# Interface edits in a minibinder against ribosomal protein L7/L12

The target was the 50S ribosomal protein L7/L12 of Candidatus Mesenet. Its largely helical binding site combined a leucine- and alanine-rich stretch near the N-terminus with a later region of mixed nonpolar and charged side chains. The binder had 89 residues in three helices.

Target sequence: MNSEINEKSSLLEQILSLDLLQAAELAKELENKLGLPLMGSYAHSTQSSVESGSEAPIVEKTEYSVILKEFGSDKKVSIIKAIREIKVSYNQGELTLKGAMDFIGSLPKAVVSNTSKEEAEKIKKMLIDAGASIVELE

Starting binder: DLKLIIEFKKLKKKFFKFAKDYIKNGGDKETIRKKIKIYYKLFQKIGEKIVKASEKYPEGSKEYKILEKLFEVYMALMKILDILNKKNN

Structure prediction before any mutation:
């Protein structure tokens, strides 16, 4: 009895793993069709052209944290999706579903830390577009 | 829940058919935009069901592990839908 139940659970996991592989393959096929460039990543942030005095230290703060404080109660799934994508894209760790649900249960909390102002503004926009109500940069 | 998994796989099958047809044949932009809008609504509803179902089970249970894997497939499909949306809007 228990071995049959365990076999059905294992089969479901295998089926879903195949579904995941199929989705990854479809994403690649779509990217190829659309000609998404492999070298489309931004290599570095561009400074203002300041040729004279180039050794002067930059005193402007370059490290920002994006704090999610509130989101619309009907936007829970959209916020979970956005947080997971941001964490992966900005090397802040990969969240499981449980991790993301725990994250939104412990707000206010930093979604990312130690990032540039430009990237922090992009992350803030992503969160607002997903349904966040209050996002702060610190 | 087995019913949720069946519902999800039916939606996945329809979406795959749509996406593969788009890749092969393209289509009228207005028709593609309308279908993308419908799929966003369908995926939003089923995503809510997956998250709601996962809240009922303890972390580490068999049911939770299956729902977590289902959510991973959901996220992969949403990525594909986002790519389609970006290219057609």
């Amino acid at each position: 009895m228990n071995s049959e139940i365990n076999e059905k659970s294992s089969l479901l996991e295998q089926i879903l793993s195949l579904d995941l592989l199929q989705a990854a393959e479809l994403a690649k096929e779509l990217e190829n069709k659309l000609g998404l460039p492999l070298m489309g990543s931004y290599a570095h942030s561009t400074q203002s052209s300041v040729e004279s005095g180039s050794e002067a230290p930059i005193v402007e703060k370059t490290e920002y944290s994006v704090i999610l404080k509130e989101f619309g109660s009907d936007k829970k799934v959209s916020i979970i999706k956005a947080i997971r994508e941001i964490k992966v894209s900005y090397n802040q760790g990969e969240l499981t579903l449980k991790g993301a649900m725990d994250f939104i249960g412990s707000l206010p909390k930093a979604v990312v830390s130690n990032t540039s102002k430009e990237e922090a503004e992009k992350i803030k926009k992503m969160l607002i577009d997903a349904g966040a109500s209050i996002v702060e940069l610190e | 829940d087995l019913k949720l998994i069946i519902e999800f796989k039916k939606l996945k099958k329809k979406f795959f058919k749509f996406a593969k047809d788009y890749i092969k044949n393209g289509g009228d932009k207005e028709t593609i935009r309308k279908k993308i809008k419908i799929y966003y609504k369908l995926f939003q509803k089923i995503g809510e069901k997956i998250v709601k179902a996962s809240e009922k089970y303890p972390e580490g249970s068999k049911e939770y592990k299956i729902l977590e894997k289902l959510f991973e497939v959901y996220m992969a499909l949403m990525k594909i839908l986002d790519i389609l949306n970006k290219k057609n809007n």

All structures and binding outcomes here were computed, not measured. Each mutant was compared with the parent sequence, meaning the best design up to that point. Edited positions always belong to the binder.

## 1. F16→I + I66→K + M75→I

In helix 1, F16 lay against target Q22, A23 and L26. In helix 3, I66 touched target S9 and L12, and M75 touched target K81 and R84. Upon these edits, the complex was predicted to form less readily, and the parent sequence was kept. The mutant could not be placed reliably, leaving the cause unresolved.

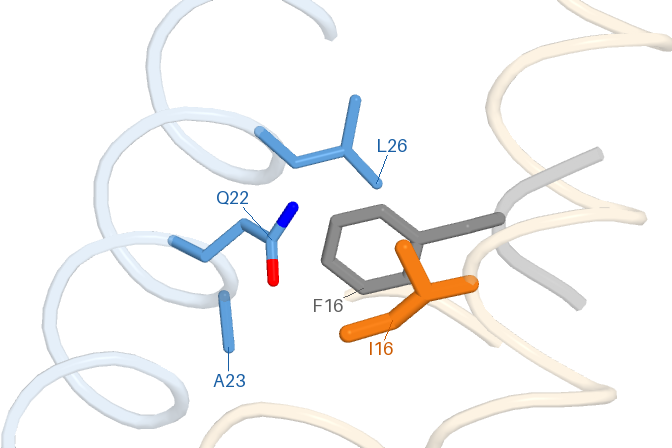
F16→I beside target Q22, A23 and L26, with the old side chain gray, the new one orange and target residues blue. Throughout, dashed lines are the polar contacts of just the one model drawn; the text goes by what most predictions agree on, which may be fewer bonds.

## 2. I66→H + K69→L + I83→L

Along helix 3, I66 touched target S9 and L12, K69 met target L16 and hydrogen-bonded to S17, and I83 touched target L30 and E31. The predicted consequence was a gain in complex formation, and this mutant became the parent sequence. H66 hydrogen-bonded to target S9, L69 lay against target E13 and L16, and L83 additionally reached target L34. Broader packing may have outweighed the loss of some helix 1 contacts, although no single edit could be credited.

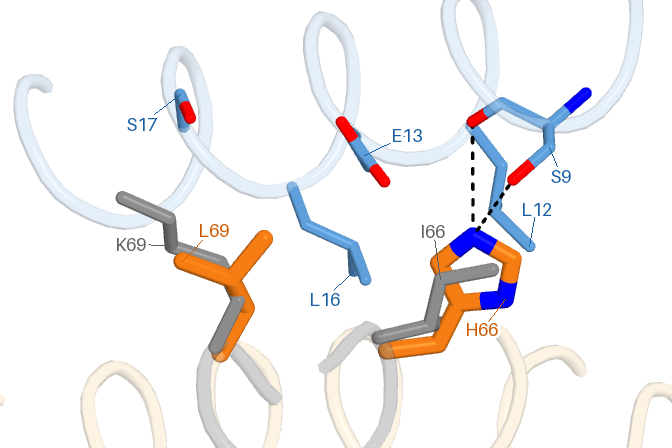
I66→H and K69→L with target S9, L12, E13, L16 and S17.

## 3. E55→D + F71→Y

E55, in helix 2, formed a salt bridge with target K76 and touched M101. F71, in helix 3, rested on target I80, R84 and L97. Benchmarked against the parent sequence, the mutant ranked far lower for predicted binding and was discarded. No dependable arrangement emerged, but a shorter acid or a hydroxyl amid nonpolar groups could have been costly.

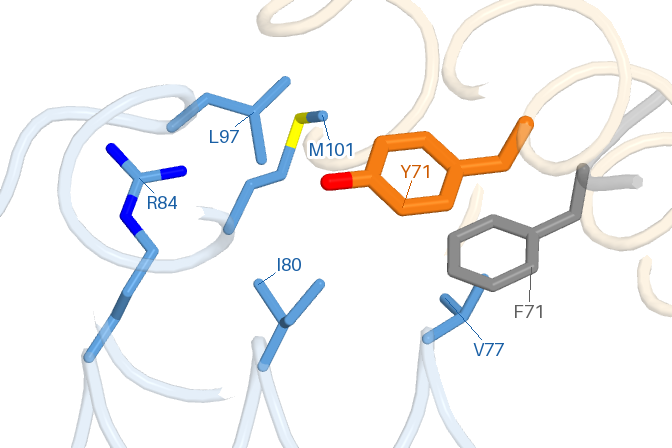
F71→Y with target V77, I80, R84 and L97.

## 4. I23→L

I23, in helix 1, contacted target L26, L30 and K33. With leucine introduced, binding was expected to weaken, so isoleucine stayed. L23 touched only target L30, suggesting that side-chain branching mattered even at equal size.

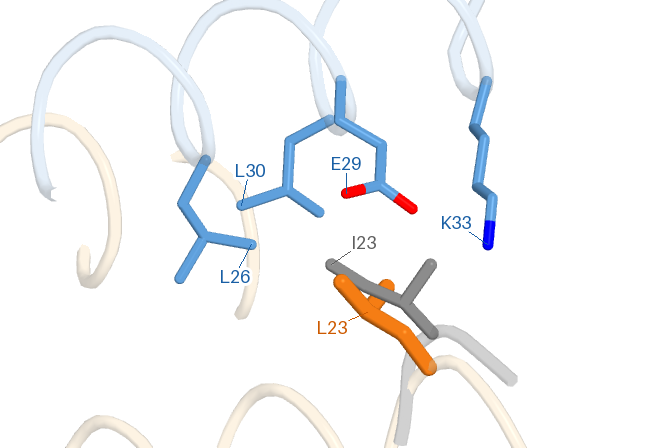
I23→L near target L26, L30 and K33.

## 5. E48→H + L83→Y

E48, in helix 2, touched target V77, while L83 sat against target L30, E31 and L34. The modelled interaction lost strength against the parent sequence, and neither edit was kept. The binder's position was too uncertain for contacts to explain the loss.

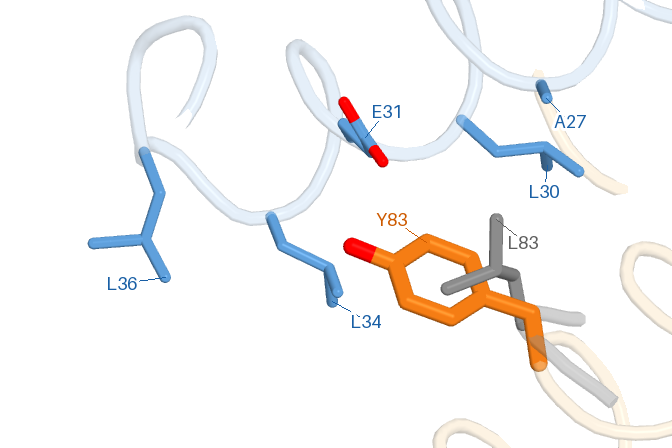
L83→Y beside target L30, E31 and L34.

## 6. E48→D + F71→D + I80→L

E48 contacted target V77, F71 contacted target I80, R84 and L97, and the binder's own I80, in helix 3, met target A23, L26 and A27. After these edits, the complex was predicted to form far less readily, and the mutant was dropped. Its structure was unreliable, but exchanging an aromatic ring for a small charged group plausibly removed important packing.

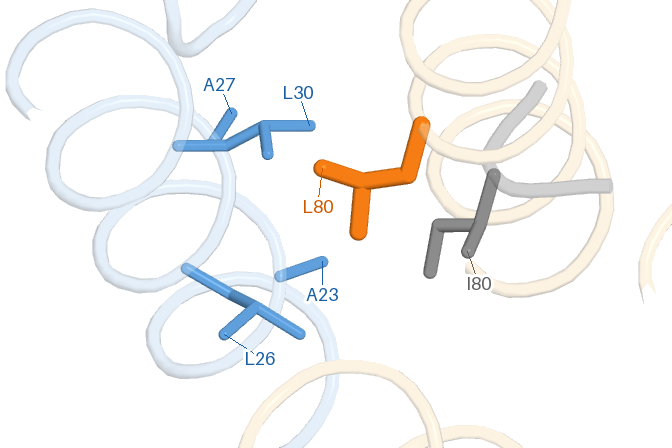
Binder I80→L with target A23, L26, A27 and L30.

## 7. L69→E + I80→V

L69 lay against target E13 and L16, and binder I80 against target A23, L26 and A27. The computed result was a loss in complex formation, so the parent sequence stood. E69 brought a negative charge close to target E13, and V80 no longer reached target A23. Repulsion, reduced packing or both may have been responsible.

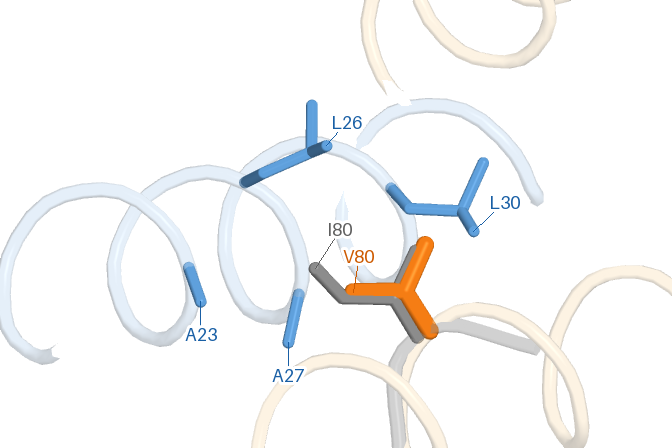
Binder I80→V with target A23, L26, A27 and L30.

## 8. L83→Y

L83, which touched target L30, E31 and L34, was now edited alone. Compared with the parent sequence, the mutant ranked lower for predicted binding and was set aside. Y83 reached target L38 but left E31, and binder K79 lost its salt bridge to that glutamate and its contact with target A27. The bulky ring probably disturbed the neighboring fit.

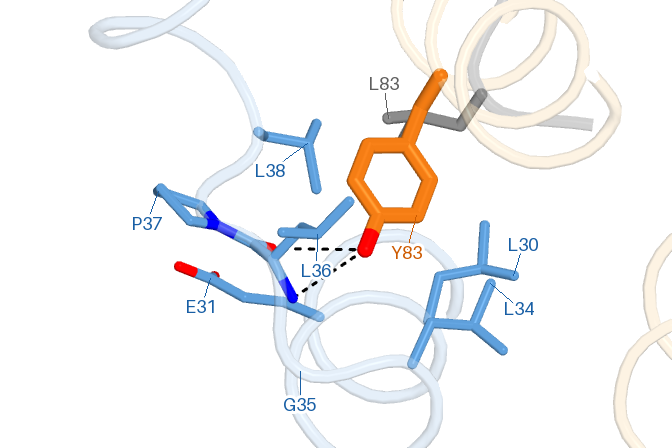
L83→Y among target L30, E31, L34 and L38.

## 9. S54→A

S54, in helix 2, only grazed target L97. With alanine in its place, binding was expected to improve, and the edit was carried forward. A54 made similarly marginal contact, so the contacts did not explain the gain. Alanine's greater preference for helices may have contributed.

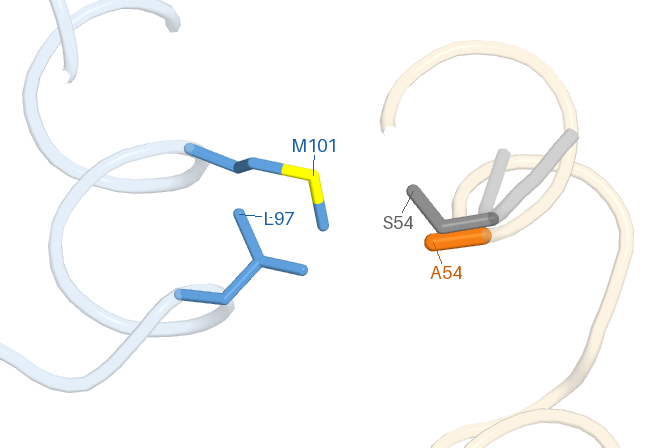
S54→A near target L97 and M101.

## 10. E72→Q + V73→I

In helix 3, E72 touched target L20 and formed a salt bridge with R84, while lying near the like charge of target E94. V73 contacted target D19 and L20. The modelled interaction gained strength over the parent sequence, and both edits were adopted. Q72 retained only the contact with target L20, I73 added target L16, and binder A54 now engaged target L97 and K98. Relieved repulsion or fuller packing may have offset the lost salt bridge.

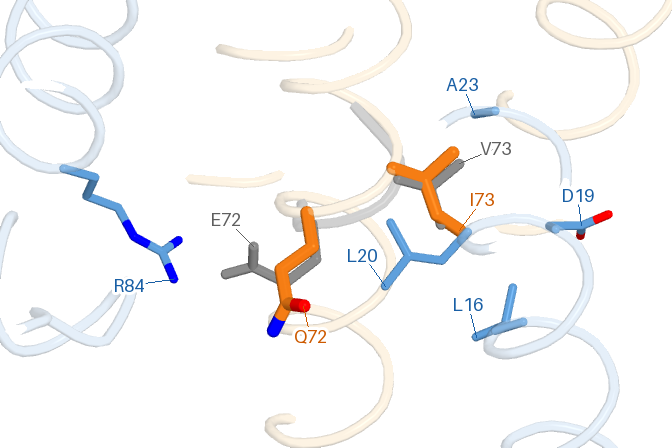
E72→Q and V73→I with target L16, D19, L20 and R84.

## 11. E48→D + L70→F

E48 touched target V77, and L70, in helix 3, touched target L16. Upon these edits, the complex was predicted to form less readily, and both were rejected. Each new residue kept the same partner, although binder K79 lost contact with target A27. The contacts offered no clear explanation.

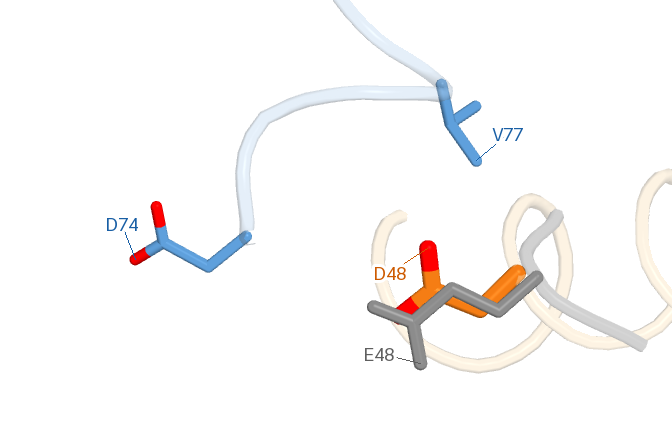
E48→D beside target D74 and V77.

## 12. E48→W + Y64→D

E48 rested on target V77, while Y64, in helix 3, touched target K98 and hydrogen-bonded to its backbone. The predicted effect on complex formation was a gain, making this mutant the parent sequence. W48 spread across target D74, K76 and V77, and D64 still touched target K98 without the hydrogen bond. The broad indole may have helped, as might an acid near lysine, but the edits were not separated.

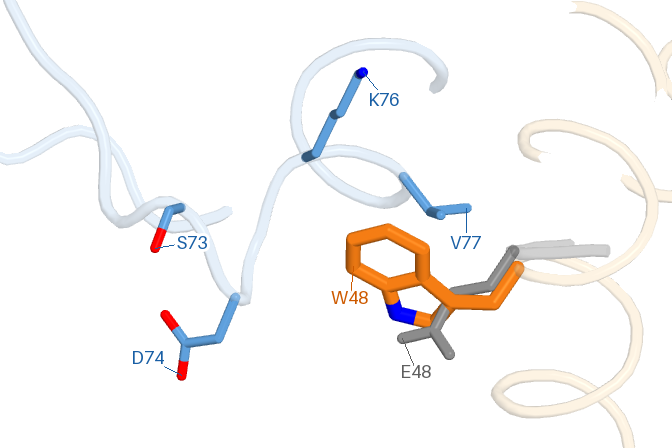
E48→W with target S73, D74, K76 and V77.

## 13. F71→Y

F71 by now lay among target V77, I80, K81, R84 and L97. Set against the parent sequence, the mutant ranked lower for predicted binding, and phenylalanine was retained. Y71 kept most of this packing and hydrogen-bonded to the target backbone at V77 and K81. Those bonds may not have repaid the cost of removing the hydroxyl from water.

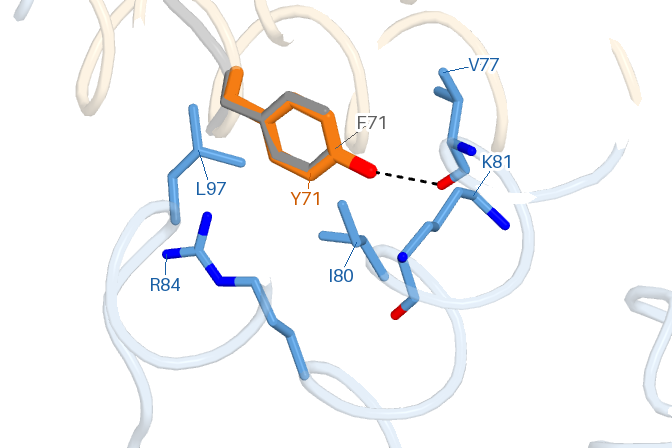
F71→Y among target V77, I80, K81, R84 and L97.

## 14. M75→Y + L83→V

M75 contacted target K81, R84 and E85, and L83 contacted target L30, E31 and L34. With both edits introduced, binding was expected to weaken greatly, and neither was kept. Y75 hydrogen-bonded to target E85 but lost R84, while V83 reached only target L30. A rigid ring at one position and a shortened side chain at the other may both have impaired packing.

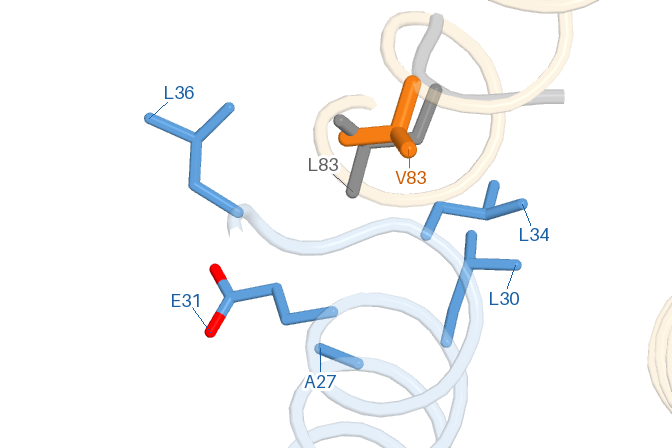
L83→V near target L30, E31 and L34.

## 15. K65→R

K65, in helix 3, made only glancing contact with target E13. The modelled interaction kept about the strength of the parent sequence, which remained in place. R65 formed a salt bridge with target E13, perhaps of little net value because water competes for both charges.

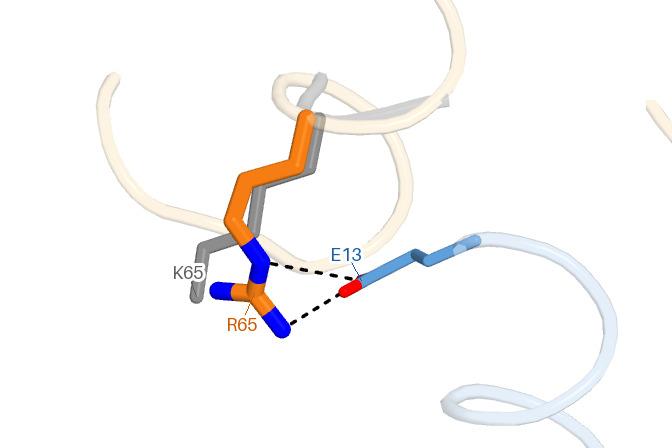
K65→R beside target E13.

## 16. M75→I

M75 lay along target K81, R84 and E85. Upon this edit, the complex was predicted to form less readily, so methionine stayed. I75 touched the same residues, leaving the loss unexplained by contacts alone. A flexible, unbranched chain may have fitted these long target side chains better.

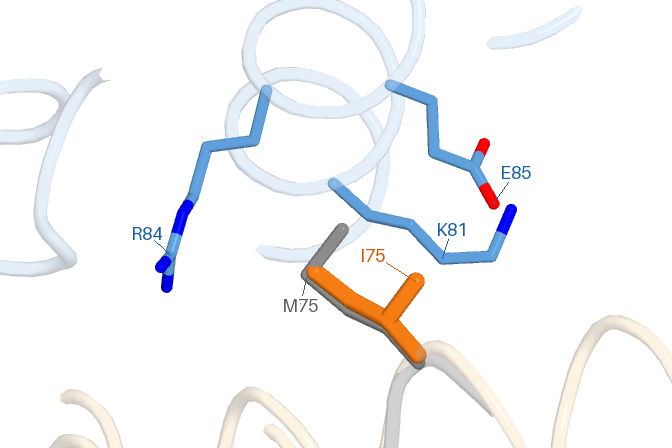
M75→I with target K81, R84 and E85.

## Final design and the target's preferences

Mutant 12 was the best design, with far better predicted binding than the start and a confidently modelled interface. It carried E48→W + S54→A + Y64→D + I66→H + K69→L + E72→Q + V73→I + I83→L.

Final binder: DLKLIIEFKKLKKKFFKFAKDYIKNGGDKETIRKKIKIYYKLFQKIGWKIVKAAEKYPEGSKEDKHLELLFQIYMALMKILDLLNKKNN

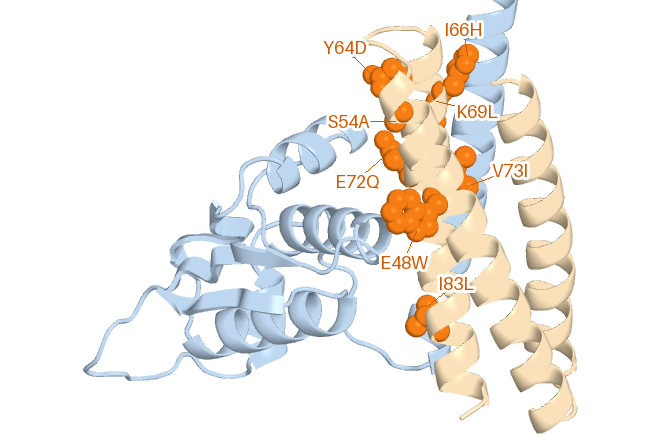
The whole final complex, with the target pale blue, the binder pale orange and side chains that differ from the start as orange spheres.

The predictions favored a largely nonpolar contact surface on helix 3, spanning both parts of the site. Binder L69, L70 and I73 covered target L16, binder I80 and L83 followed the target helix from A23 to L34, and binder F71 and M75 met the region around target K81 and R84. Helix 1 added packing through F16 and I23. Salt bridges joined binder K9 and K12 to target D19, binder E55 to target K76, binder E68 to target R84, and binder K79 to target E31.

Single edits gave the clearest predicted preferences in the binder: isoleucine over leucine at 23, alanine over serine at 54, phenylalanine over tyrosine at 71, methionine over isoleucine at 75, and leucine over tyrosine at 83. A broad aromatic at 48, aspartate at 64, histidine at 66, a neutral amide at 72 and aliphatic chains at 69 and 73 were favored only in combination. Combined edits also argued, less firmly, against acids at 69 or 71 and shorter chains at 55, 80 or 83. Overall, the predictions favored closely fitting nonpolar side chains, and an added hydrogen bond or salt bridge did not by itself ensure a gain.